Scientist: The target is a TetR-type helix-turn-helix protein from Mycobacteriales: MTRGSGLSVLSGAMSQETNAGRMYAGQPVEDRQRQRRARFLESGLTVFARDGYANSSVGAICKDAGLSSRQFYEEFTGRESLLLELYEQIDRQSRDAVAAALADHAEEPAVKVIDACVRAYIEAVGRDPRKARVALVEVVGAGPKVEKFRLELRRTWGALLAGAAEDAALHGEIPTGDYEMRMLAIIGAVNYVVDAWSGTDPRPSLDDIIRVLRRIIIGAVGA

The starting design is a minibinder of 93 residues: SNEEFREAIYEAIIKEMKKVTKKLIKAINSDDAGSPKMKKKIRRLQKQLRALSKALYALLLASTNADTLQTIAKALIKVIKRDEEGDAADAAQ

Where do they meet?

Colleague: The structures and outcomes here are all computed predictions, with no experimental check. The binder's second and third helices lie against a mostly helical face of the target, spanning R92 to V113 and W157 to E173. Alanines, leucines and valines fill its middle, bordered by the acidic D96, E107, D167 and E173. The binder's first and third helices also touch the target's N-terminal stretch.

Scientist: The first variant has three substitutions in the binder: K to N at position 19, S to T at position 63 and T to I at position 71. What do the original residues touch?

Colleague: K19 has no lasting target contact. S63, in a loop, rests against the target's R92 and hydrogen-bonds to D96, while T71 in the third helix sits on A100. With all three changed, predicted binding is improved, and this becomes the parent sequence. T63 keeps the hydrogen bonds and adds packing against D96, I71 still meets A100, and N19 stays clear. Threonine's extra methyl and isoleucine's greasier surface may give a closer fit, but no single substitution can be credited.

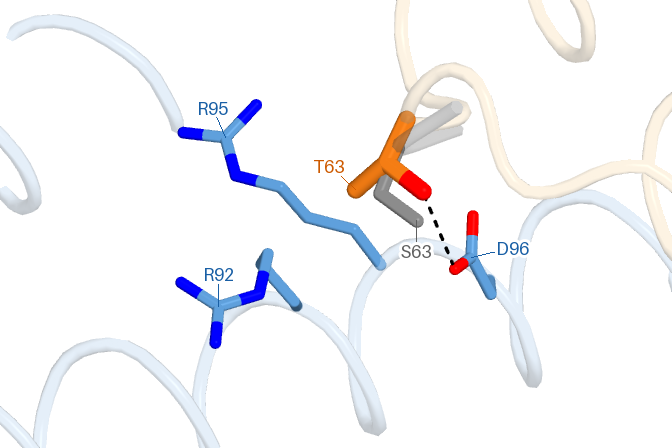
S to T at position 63 beside the target's R92, R95 and D96, with the old side chain gray, the new one orange and target residues blue. The close-ups each come from a single predicted structure, whose polar contacts are dashed; the text follows the consensus of the predictions, so the two can differ.

Scientist: What about E to N at position 16?

Colleague: E16, in the first helix, makes no regular contact with the target. Predicted binding is essentially unchanged, so the parent sequence stays. N16 finds no partner either, which suggests the negative charge matters little here.

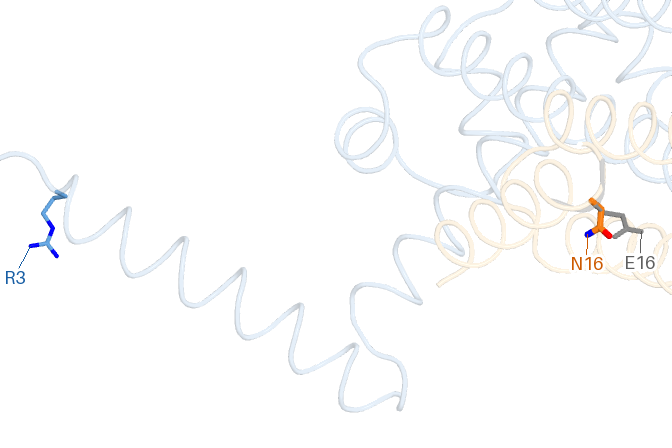
E to N at position 16, with the target's R3.

Scientist: And K to L at position 23, along the same helix?

Colleague: K23 also lacks a steady partner on the target. The substitution is predicted to weaken binding sharply and is dropped. L23 makes no lasting contact, yet the binder shifts its placement. The contacts don't explain why.

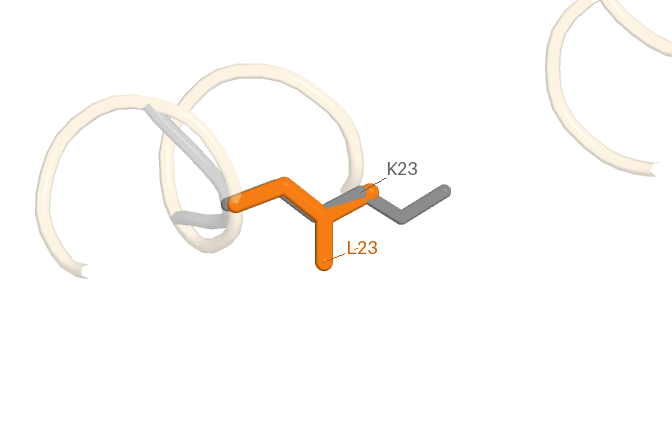
K to L at position 23, with no target residue close enough to draw.

Scientist: How does A to L at position 58 fare?

Colleague: A58, in the second helix, nestles against the target's A99, L102 and A103. Leucine is expected to hurt badly, and we keep alanine. The variant has no reliable bound arrangement. The helices probably approach so closely here that a methyl group fits and a larger side chain does not.

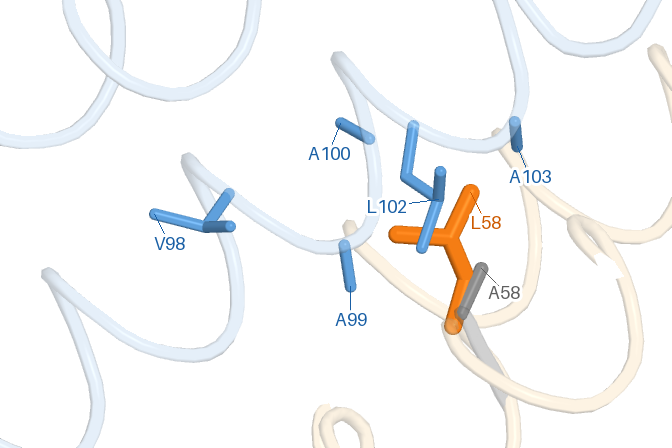
A to L at position 58, with the target's V98, A99, A100, L102 and A103.

Scientist: Take L to S at position 61, a turn further along.

Colleague: L61 lies against the target's R95, V98, A99 and W157. Predicted binding is greatly reduced with serine, so leucine stays. The complex can no longer be placed with confidence. A short, polar side chain likely leaves this largely hydrophobic patch uncovered.

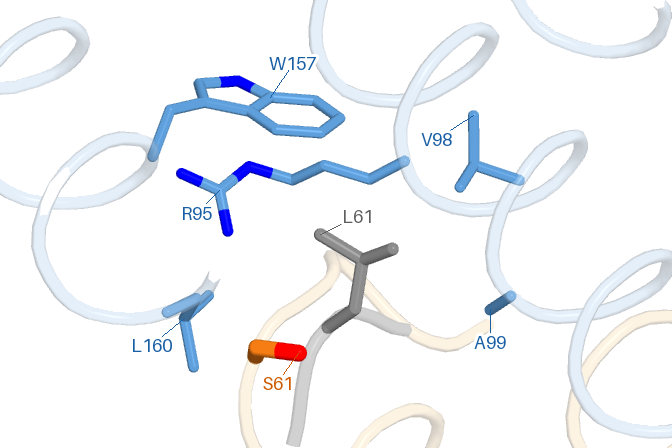
L to S at position 61, with the target's R95, V98, A99, W157 and L160.

Scientist: What does E to R at position 84 do?

Colleague: E84, in the third helix, has no persistent target contact. Reversing its charge leaves predicted binding about where it was, and the change is not kept. R84 is equally unengaged, which may explain the indifference. Elsewhere, the backbone of the binder's L61 gains a hydrogen bond to the target's R95, without evident benefit.

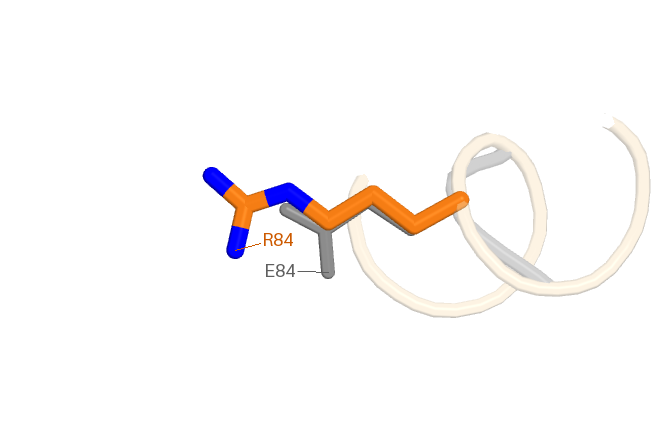
E to R at position 84, with no target residue within drawing range.

Scientist: Suppose we have E to Q at position 16.

Colleague: That replaces the same unpartnered glutamate with an amide of equal length. Predicted binding is again much the same, as is our parent sequence. Q16 holds no steady contact, and the binder's V79 loses touch with the target's E107. Position 16 seems to tolerate these polar replacements.

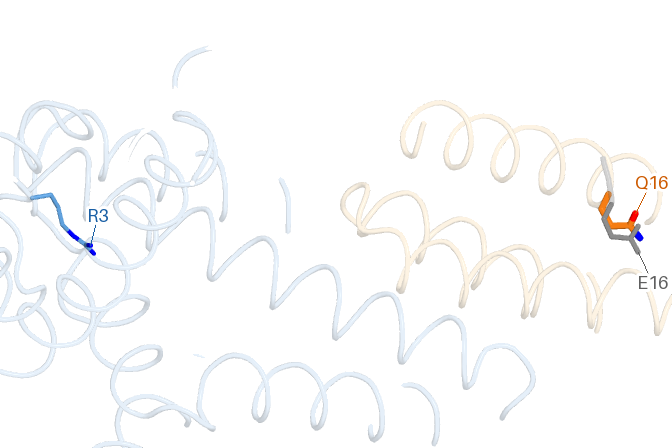
E to Q at position 16, with the target's R3.

Scientist: Consider K to L at position 15, R to K at position 50 and K to H at position 54 together.

Colleague: In the parent sequence, K15 has no stable contact, and R50 leans on the target's H171 and E173. K54 runs along L102, A106 and V113 and forms a salt bridge with E173. The combination is predicted to weaken binding greatly and is set aside. L15 touches the target's S5, and K50 pairs with E173 but leaves H171. H54 keeps L102 and A106 and hydrogen-bonds to the A106 backbone, but loses V113 and the salt bridge. The binder's A51 also comes off A106. Histidine, shorter and mostly neutral, is a plausible culprit, though the effects can't be separated.

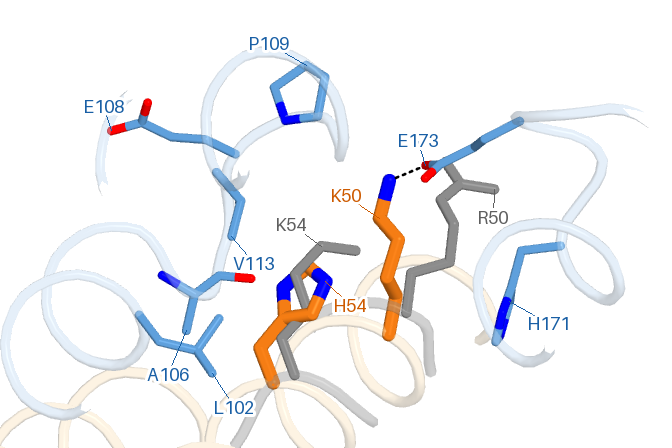
K to H at position 54 and R to K at position 50, with target residues including L102, A106, V113, H171 and E173.

Scientist: How about L to W at position 49?

Colleague: L49, in the second helix, only grazes the target's H171. Tryptophan is expected to hurt considerably, so it is not adopted. W49 does settle against H171, but the binder changes position. Making room for the big ring may disturb the fit elsewhere.

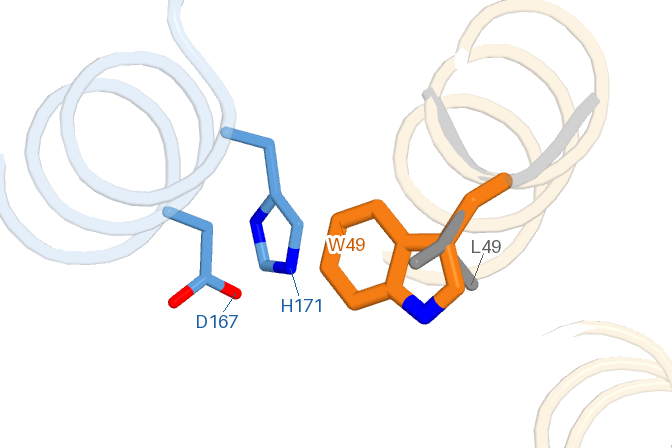
L to W at position 49, with the target's D167 and H171.

Scientist: What happens with L to K at position 56?

Colleague: L56 is on the second helix too, with no consistent target contact. Lysine is predicted to strengthen binding, and this variant becomes the parent sequence. K56 forms a salt bridge with the target's D167, which already hydrogen-bonds to the binder's S53. The gain likely comes from placing a long, positive side chain within reach of an acid at the edge of the site.

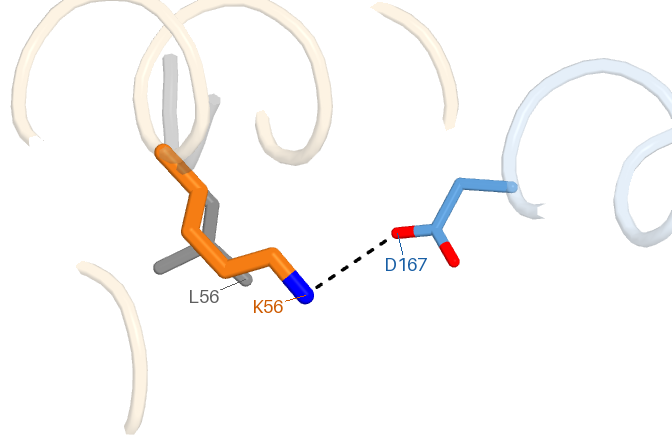
L to K at position 56, with the target's D167.

Scientist: And A to F at position 58?

Colleague: This is the alanine facing the target's A99, L102 and A103. Predicted binding is severely reduced, and A58 remains. As with leucine, no trustworthy bound placement emerges. Both replacements are hydrophobic, which points to size as the problem.

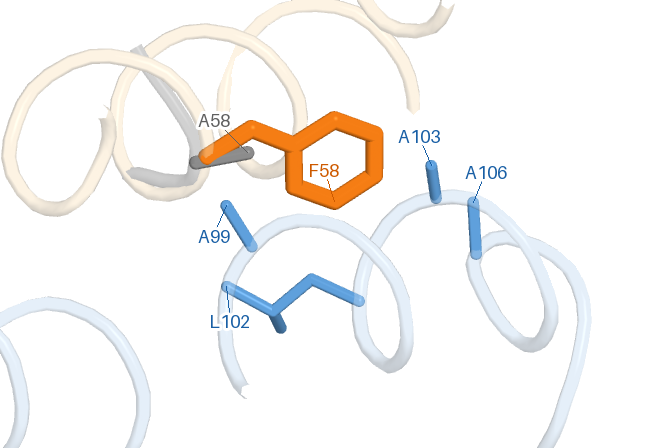
A to F at position 58, with the target's A99, L102, A103 and A106.

Scientist: Another variant combines K to M at position 15, A to V at position 66 and I to T at position 72.

Colleague: Neither K15 nor A66 steadily touches the target, while I72, in the third helix, rests on its A103. Together these are expected to hurt a great deal, and none is retained. M15 meets the target's S5, V66 stays clear, and T72 only brushes A103. The binder's A73 picks up the target's L10, while V79 loses E107. Poorer hydrophobic cover over A103 could be responsible, but so could the other substitutions.

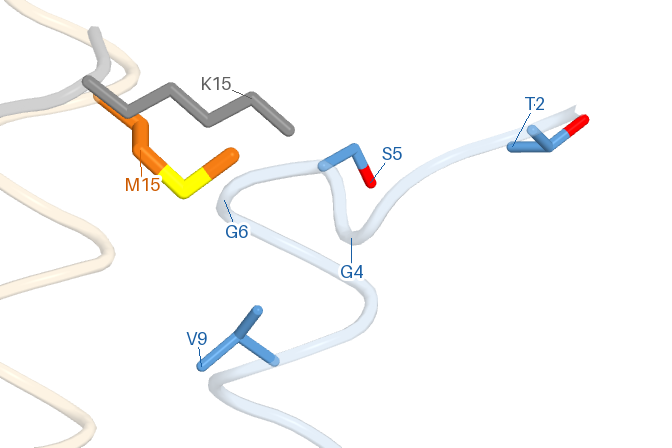
K to M at position 15, with the target's T2, G4, S5, G6 and V9.

Scientist: What of R to S at position 50, K to D at position 54 and R to Y at position 82?

Colleague: R50 lies on the target's H171 and E173 and hydrogen-bonds to the H171 backbone. K54 has its hydrophobic contacts and its salt bridge to E173, and R82 pairs with E107. Predicted binding is drastically reduced, so the parent sequence stands. No dependable bound structure remains to inspect. Removing three positive charges and adding a negative one probably suits this acidic border poorly, though we can't apportion the loss.

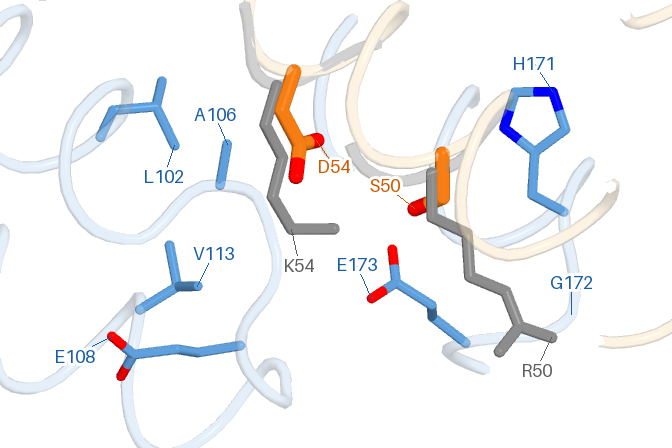
K to D at position 54 and R to S at position 50, with target residues including L102, A106, V113, H171 and E173.

Scientist: And K to R at position 54, on its own?

Colleague: Lysine there spans the target's L102, A106 and V113 and pairs with E173. With arginine, predicted binding is about unchanged, and we stay with lysine. R54 preserves those contacts and adds hydrogen bonds to the backbones of A106 and E108. Among other adjustments, the binder's R50 trades its hydrogen bond to H171 for a salt bridge with E173. Either long, positive side chain seems able to do the job.

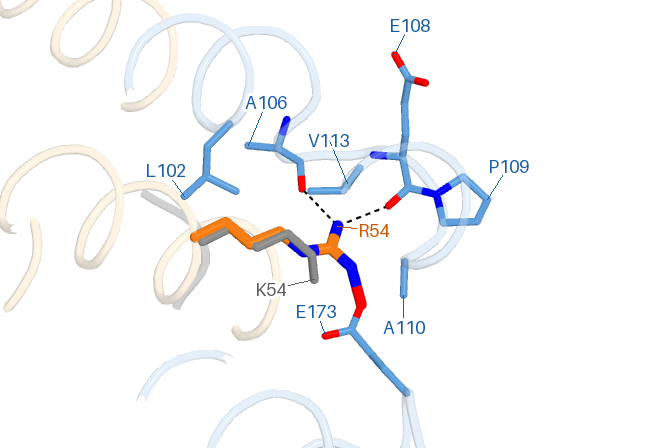
K to R at position 54, with target residues including L102, A106, E108, V113 and E173.

Scientist: What about K to R at position 78?

Colleague: K78, in the third helix, makes only glancing contact with the target's E107. The substitution is expected to make little difference and is not carried forward. R78 forms a salt bridge with E107, but the binder's R82 already pairs with that glutamate, so another partner may add little.

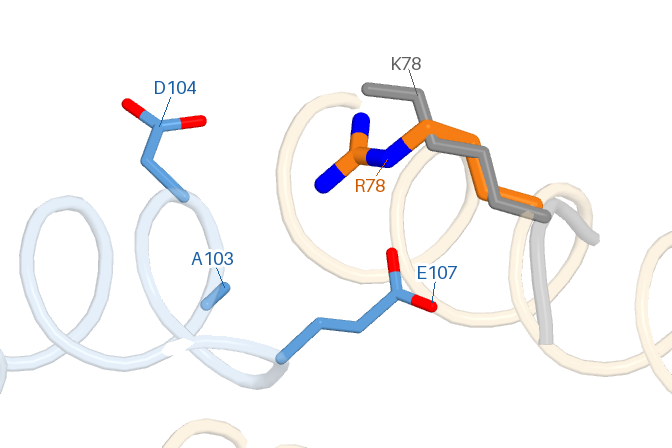
K to R at position 78, with the target's A103, D104 and E107.

Scientist: How does K to D at position 23 turn out?

Colleague: K23 still has no regular partner in the parent sequence. Predicted binding holds about level, and lysine is kept. D23 and the binder's E16 both form salt bridges with the target's R3, while A12 and K15 touch its G6 and S5. Those N-terminal contacts appear to be worth little. Since aspartate is tolerated, loss of positive charge alone can't explain the leucine result.

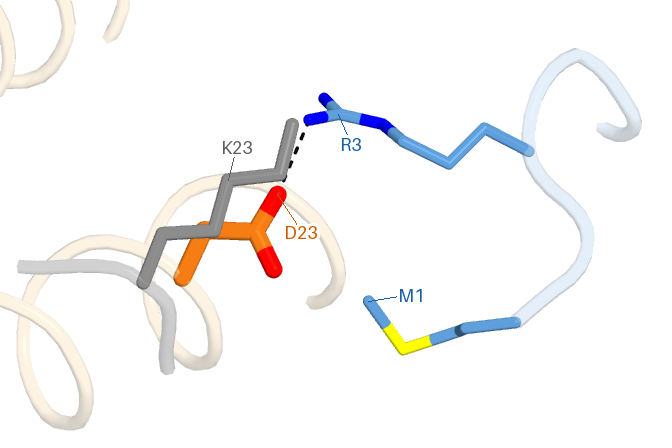
K to D at position 23, with the target's M1 and R3.

Scientist: Take E to D at position 4, Y to H at position 57 and A to E at position 58.

Colleague: E4 has no lasting target contact. Y57 covers the target's G163, A164 and D167 and hydrogen-bonds to the G163 backbone, and A58 faces A99, L102 and A103. This variant is predicted to weaken binding markedly and is discarded. Its bound position is too uncertain to assign contacts. Glutamate brings bulk and charge where leucine and phenylalanine already appear not to fit, and histidine lacks tyrosine's hydroxyl, but neither effect is isolated.

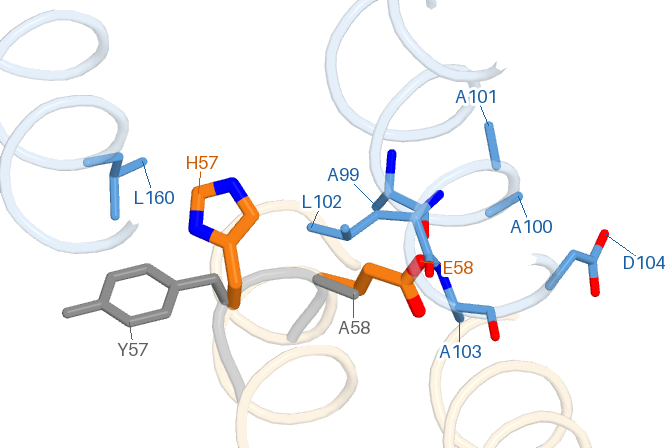
Y to H at position 57 and A to E at position 58, with target residues including A99, L102, A103 and L160.

Scientist: Which design comes out best overall?

Colleague: The one carrying K to N at position 19, L to K at position 56, S to T at position 63 and T to I at position 71. Its predicted binding is greatly improved over the start, and its interface is modelled with confidence.

Its sequence is: SNEEFREAIYEAIIKEMKNVTKKLIKAINSDDAGSPKMKKKIRRLQKQLRALSKAKYALLLATTNADTLQIIAKALIKVIKRDEEGDAADAAQ

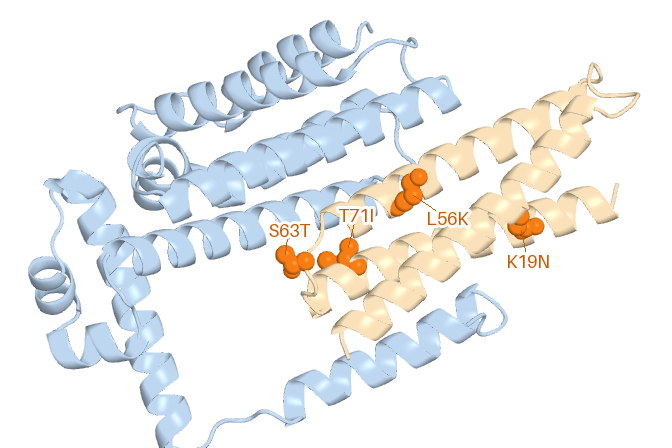
The whole final complex, with the target pale blue, the binder pale orange and side chains that differ from the start as orange spheres.

Scientist: So what does this target want from a binder?

Colleague: The predictions favor a close-fitting second helix, with a small alanine at binder position 58 and a hydrophobic leucine at 61 reaching the target's V98 and W157. Around that core they favor long, positive side chains: lysine at 56 for D167, and lysine or arginine at 54 for E173. The best design also keeps R50 by the target's H171, R82 by E107, Y57 over G163, T63 at D96, and I71 and I72 on A100 and A103, although these were only changed in combinations.

The predictions argue against bulk at 58, serine at 61, tryptophan at 49, leucine at 23 and stripping the positive charges that face the acidic border. Additional salt bridges to the target's R3, or to the already paired E107, bring no clear predicted gain.